Fitting a minibinder to a clostridial transcriptional repressor

How does a small protein grip a surface that mixes oily side chains, aromatic rings, charges and the polar backbone of a strand? It has to cover the hydrophobic parts while leaving each polar group a partner or access to water. That is the problem posed here to a 64-residue minibinder by a transcriptional repressor from Clostridia.

The target, possibly one domain of the full protein: MIKRSVQRELIRNNLAHRTDHPTADMVYQSIREELPNISLGTVYRNLRFLVDQGDALSLKLGDGKEHFDGNVNPHFHFICTQCGCVDDIFMPSIDEICTIAAQYYSGNIKGHSTYFYGTCPKCKTKH

The starting binder: GPPRRRRIIIDLPSDADPEDARALAARLRPVLERLLREFPEADEIRLTFRDGVLTTTFRLRREQ

The two are predicted to dock like this:
């Protein structure tokens, strides 16, 4: 039985070597080559741990799914409403929205999220 | 040329004080207008506050 720290490092490396912004199920399907007996629940718990430690991003992009990203440097994401693909968008931060909101809202602001949606280049050219 | 129709939607919690919500929307609108101008392919920007999180979404023009 492989130790939990080894399982987590294999999952971390899986995320680090892909740009398709996988769901937990996608990570599970790919990691089984290295960990044939791992459960989806264990994959999800390790993904959650990585997110909680700041070693991965959790993305909620309006499609009802949770996507993960091993690149924790600030950047943005696009989701295609036709095929569900998720792409990176590299542009400067727009943190001023949170700054303004904090001046005029007395509640607790936990965070800010920005994403783009539409039709990806591949779906634009399909007919 | 014909005027471009761009939509800016600010969706705040229903339990917010109406005066505070109006003041916040008035302060945020110029920022959202500037951001929308930076993305000419977008026809809508929406700011939503829910469960303590501010979410900004840009709707990109479908086709045309």

All structures and binding outcomes here are computer predictions, not measurements. Each round changes the parent, meaning the best binder so far, and is compared with it.

Q: The starting binder cannot be placed reliably on the target, so the contacts of its helix residue Leu24 are unknown. What does L24M do?

A: Predicted affinity increases greatly, and this variant becomes the parent. Met24 rests against the target's Ala101, Tyr104 and Tyr105. Its flexible, unbranched side chain probably fits beside these rings more easily than leucine does.

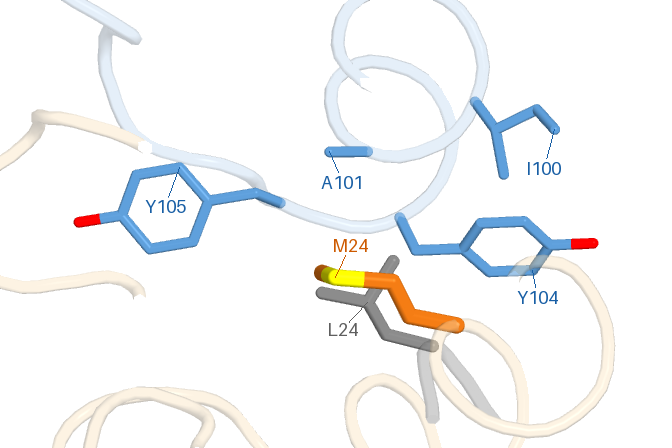
L24M, with the old side chain in gray, the new in orange, and target residues Ile100, Ala101, Tyr104 and Tyr105 in blue. The close-ups each come from a single predicted structure, whose polar contacts are dashed; some don't hold up in repeat predictions, and the text doesn't count them.

Q: Val31, in the same binder helix, lies against the target's Glu96. How does V31R fare?

A: Predicted affinity decreases sharply, and no dependable binding pose remains. Although arginine could pair with glutamate, it may be too long and polar for a spot so near the target's Ile97 and Ile100.

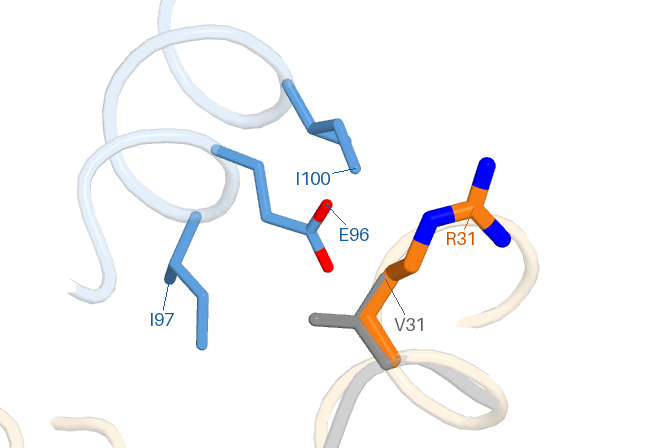
V31R beside target residues Glu96, Ile97 and Ile100.

Q: Glu44, on the binder's second strand, hydrogen bonds to the target's Tyr117. What follows from E44S?

A: The change is expected to reduce affinity. Ser44 keeps no lasting contact with the target, presumably because it is too short to reach the tyrosine.

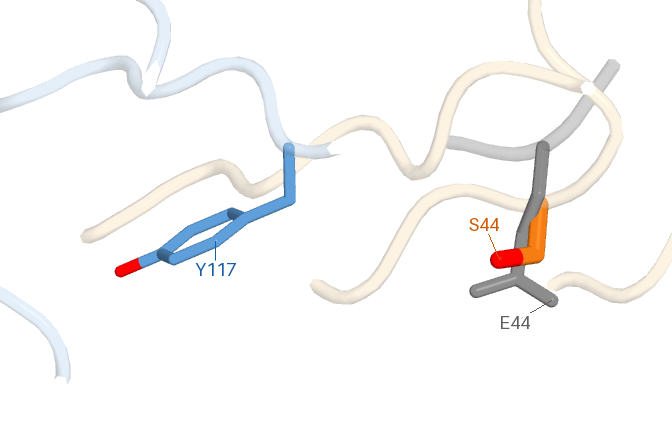
E44S with the target's Tyr117.

Q: Arg59, on the binder's third strand, leans on the target's Tyr117, while Glu63, in the loop beyond, has no regular target partner. What about R59V+E63Q?

A: There is a large decrease in predicted affinity. Gln63 reaches the target's Lys124, but Val59 only grazes Tyr117, and the binder's Thr57 leaves the target's Tyr115. Poorer packing along the strand is a plausible cause, though the two changes are not separated here.

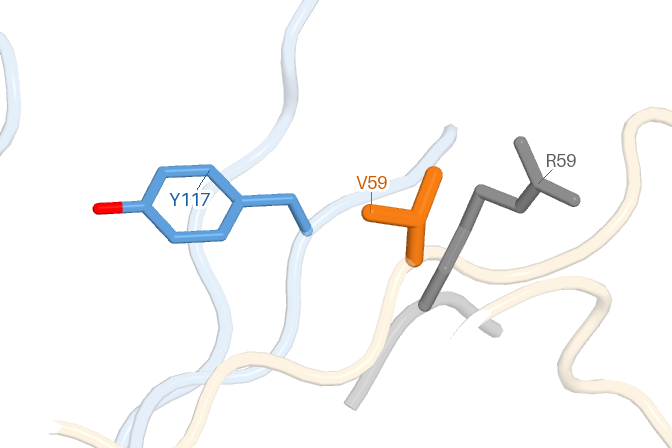
R59V with the target's Tyr117.

Q: The binder's loop residue Asp51 just brushes the target's Lys110. Does D51E make a difference?

A: Predicted affinity is essentially unchanged, and the parent stays. Glu51 meets the lysine just as lightly, so the extra length seems to add nothing. The binder's Thr55 loses contact with the target's Tyr115 at no apparent cost.

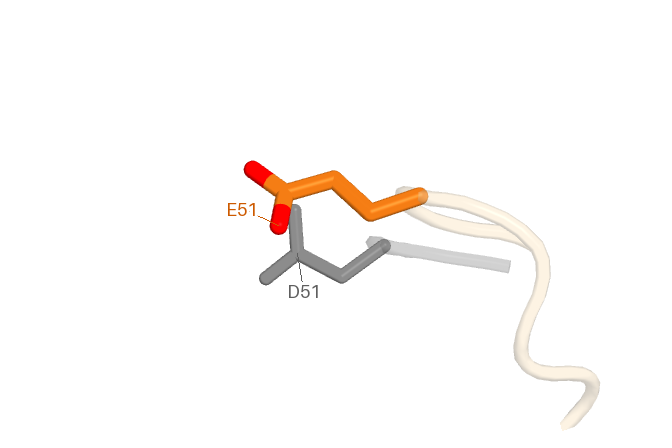
D51E, with no target residue near enough to draw.

Q: The binder's second-strand Phe49 sits against the target's Tyr105, and Arg59 against its Tyr117. What does F49L+R59Y bring?

A: Predicted affinity decreases. Both new residues keep those partners. The target's Ile97 gains contact with binder Leu54 but loses binder Leu32, and Thr57 again leaves the target's Tyr115. Either change could be responsible.

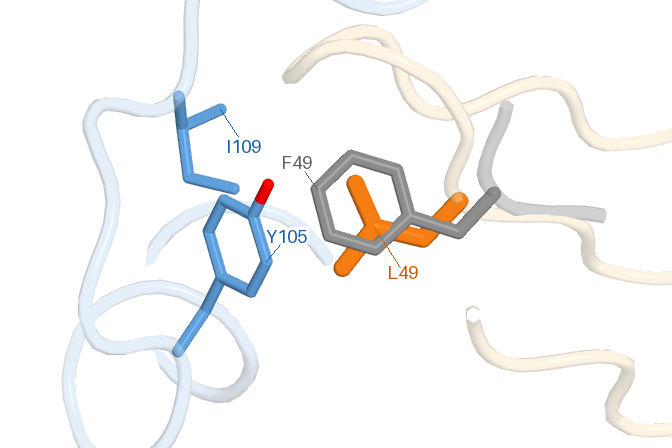
F49L near target residues Tyr105 and Ile109.

Q: In the binder's helix, Arg27 hydrogen bonds to the target's Gln103 and Tyr104 and lies against that tyrosine. The binder's loop residue Phe39 touches the target's Phe116. How does R27V+F39W compare?

A: The pair is expected to reduce affinity greatly, and the binder's placement becomes uncertain. Valine's side chain cannot hydrogen bond, and tryptophan may crowd its site, but the loss cannot be assigned to either alone.

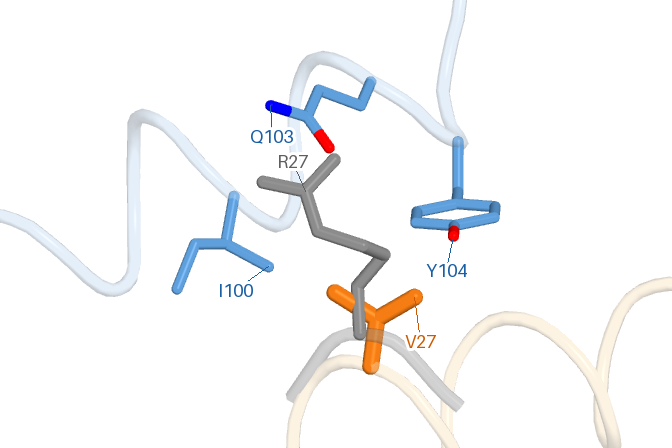
R27V near target residues Ile100, Gln103 and Tyr104.

Q: The binder's Ala23 touches the target's Tyr104, one helical turn from Arg27 and its hydrogen bonds. What happens with A23G+R27E?

A: Predicted affinity increases, and both changes enter the parent. Gly23 hardly meets Tyr104, while Glu27 hydrogen bonds to it and packs against both it and the target's Ile100. Binder Val53 gains target Lys110, and binder Thr55 loses target Tyr115. The helix may sit more comfortably, though neither change is tested alone.

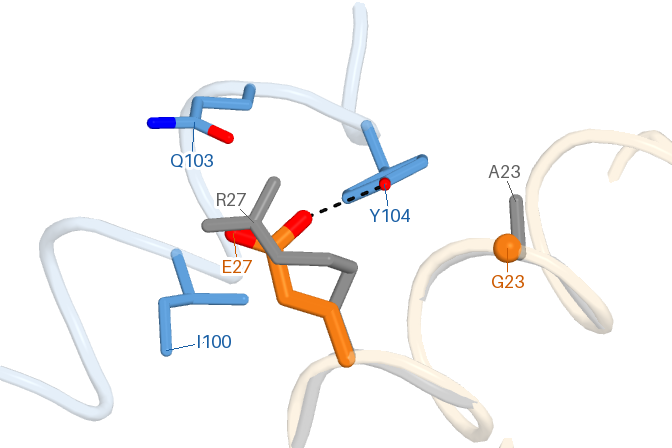
A23G+R27E with target residues Ile100, Gln103 and Tyr104.

Q: Leu60, on the binder's third strand, contacts the target's Phe78 and shares a backbone hydrogen bond with its Tyr117. What is the effect of L60R?

A: Predicted affinity decreases steeply. Arg60 loses both interactions and merely skims Tyr117. Binder Thr56 also loses its packing with target Ile94 and Thr114, although binder Leu35 and Thr55 gain contacts. A charge in this hydrophobic spot probably unseats the end of the strand.

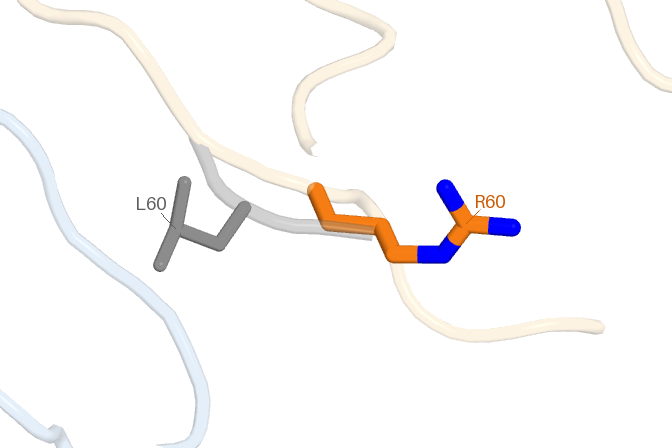
L60R, with the old binder laid onto the new pose and no target residue near enough to draw.

Q: Asp20, in the binder's helix, makes glancing contact with the target's Tyr104. What does D20F do?

A: It is expected to reduce affinity. Phe20 touches the tyrosine no more firmly, and binder Val53 loses target Lys110. The new ring may simply be left exposed to water.

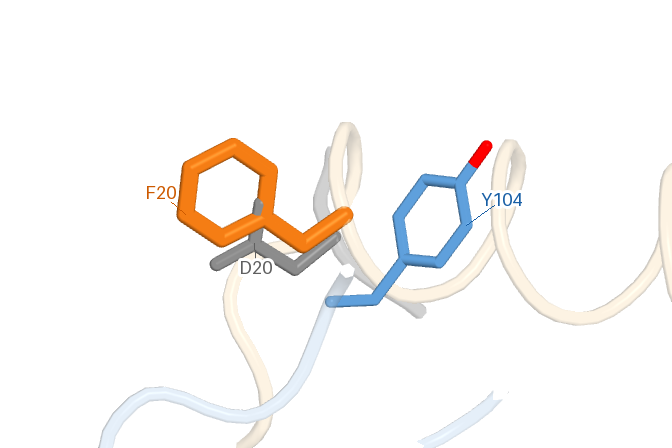
D20F beside the target's Tyr104.

Q: The parent still has Arg59 against the target's Tyr117. How does R59I fare as a single change?

A: Predicted affinity decreases greatly. Ile59 still contacts Tyr117, but binder Thr57 and Leu32 lose target Tyr115 and Ile97, respectively, while binder Thr55 regains Tyr115. A side chain that branches close to the backbone may disturb its neighbors' fit.

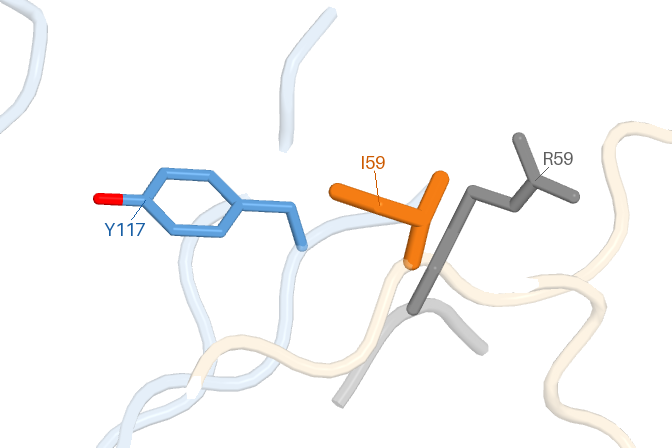
R59I with the target's Tyr117.

Q: The binder's helix residue Arg34 forms a salt bridge with the target's Glu96. Its third-strand Leu54 nestles among target Ile97, Cys98, Ala101, Ile109 and His112, with backbone hydrogen bonds to Gly111 and Ser113. What comes of R34Y+L54F?

A: Predicted affinity decreases heavily, leaving no trustworthy pose. Tyrosine cannot keep the salt bridge, and phenylalanine may overfill the pocket. Either or both could explain the loss.

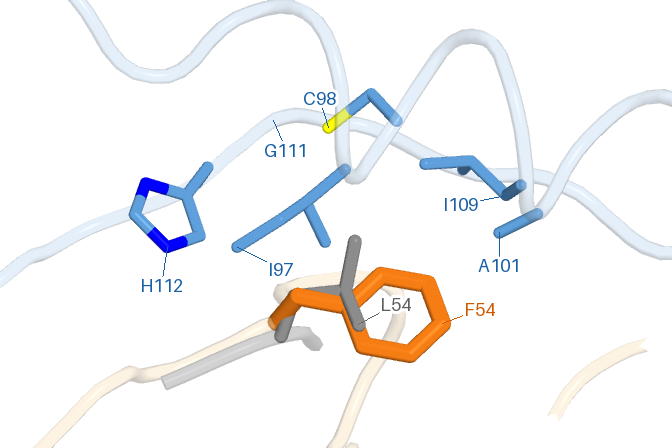
L54F among target residues Ile97, Cys98, Ala101, Ile109, Gly111 and His112.

Q: What if R59L puts leucine where the binder's Arg59 meets the target's Tyr117?

A: This is expected to reduce affinity sharply. Leu59 scarcely reaches the ring, and the other contacts shift as they do with isoleucine. Hydrophobicity alone seems insufficient, and arginine's length and flat end may suit the tyrosine better.

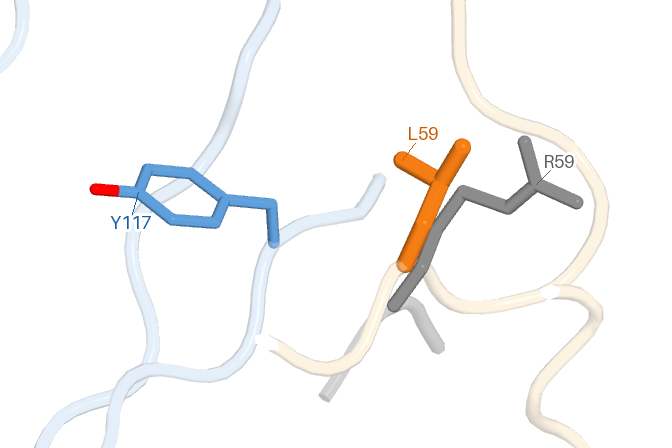
R59L with the target's Tyr117.

Q: The binder's loop residue Phe39 rests on the target's Phe116. What does F39L do?

A: Predicted affinity holds about level, and the parent keeps phenylalanine. Leu39 also contacts Phe116, suggesting that this spot does not require an aromatic ring.

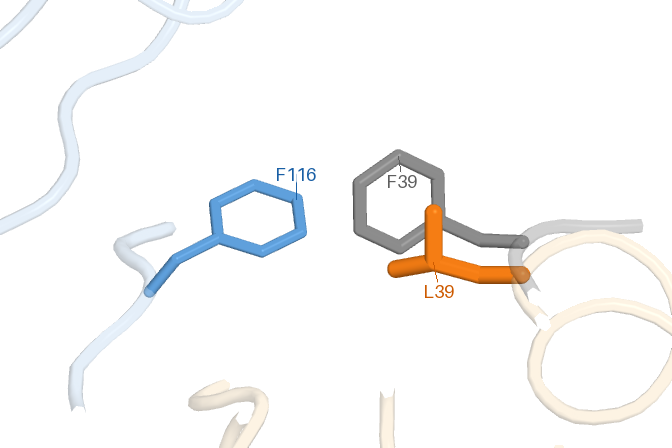
F39L beside the target's Phe116.

Q: The binder's strand residue Phe49 contacts the target's Tyr105, and its loop residue Glu63 now touches the target's Lys124. How does F49H+E63Y compare?

A: The pair is expected to enhance affinity and is carried forward. His49 stays against Tyr105, while Tyr63 lies on target Phe78, Asp87 and Pro121 and hydrogen bonds to Asp87. Binder Leu32 loses target Ile97. The tyrosine's added contacts offer a likely explanation, but histidine may also contribute.

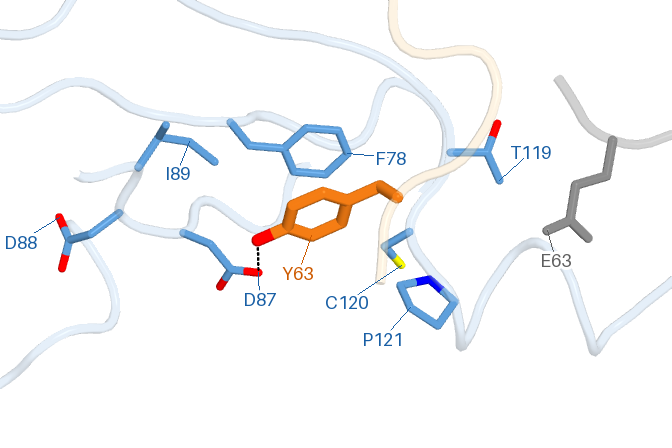
E63Y near target residues including Phe78, Asp87 and Pro121, with the old binder laid onto the new pose.

Q: The binder's helix residue Leu28 contacts target Ile97 and Ile100. Its third-strand Phe58 covers target Thr114 and Phe116, with backbone hydrogen bonds to Tyr115 and Tyr117. What follows from L28Y+F58K?

A: Predicted affinity decreases greatly, and the binder can no longer be placed with confidence. A bulkier ring and a buried charge could each disrupt these hydrophobic contacts.

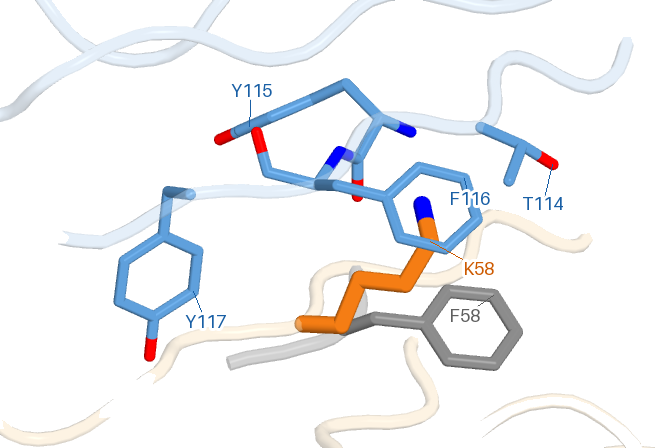
F58K near target residues Thr114, Tyr115, Phe116 and Tyr117, with the variant laid onto the parent's pose.

The best design of the series carries A23G+L24M+R27E+F49H+E63Y, with a confidently modelled interface and far higher predicted affinity than the start.

Its sequence: GPPRRRRIIIDLPSDADPEDARGMAAELRPVLERLLREFPEADEIRLTHRDGVLTTTFRLRRYQ

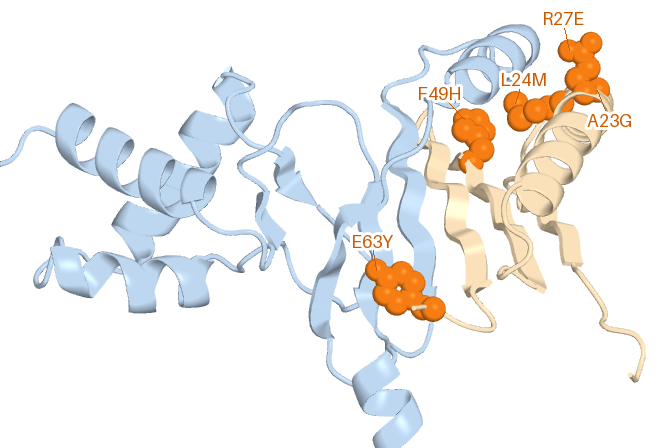
The final complex, with the target in pale blue, the binder in pale orange, and side chains that differ from the start as orange spheres.

The predictions favor a binder that pairs a strand with the target's strand and lays a helix against its helix. Binder Leu54, Thr56, Phe58 and Leu60 make backbone hydrogen bonds along target Gly111 to Tyr117, with hydrophobic side chains at 54, 58 and 60. The target's Tyr117 is best served by arginine at binder position 59 and glutamate at 44.

On the binder's helix, flexible Met24 gives the clearest predicted gain. Leu28 and Val31 supply nonpolar packing, and Arg34 pairs with the target's Glu96. Binder Gly23 with Glu27, and His49 with Tyr63, are favored as pairs. Position 39 accepts phenylalanine or leucine, and 51 either acidic residue.

The predictions argue against arginine at binder positions 31 and 60, branched aliphatic residues at 59, serine at 44 and phenylalanine at 20. On the less direct evidence of paired changes, they also discourage larger rings at 28, 39 and 54, valine at 27, lysine at 58 and giving up the salt bridge at 34.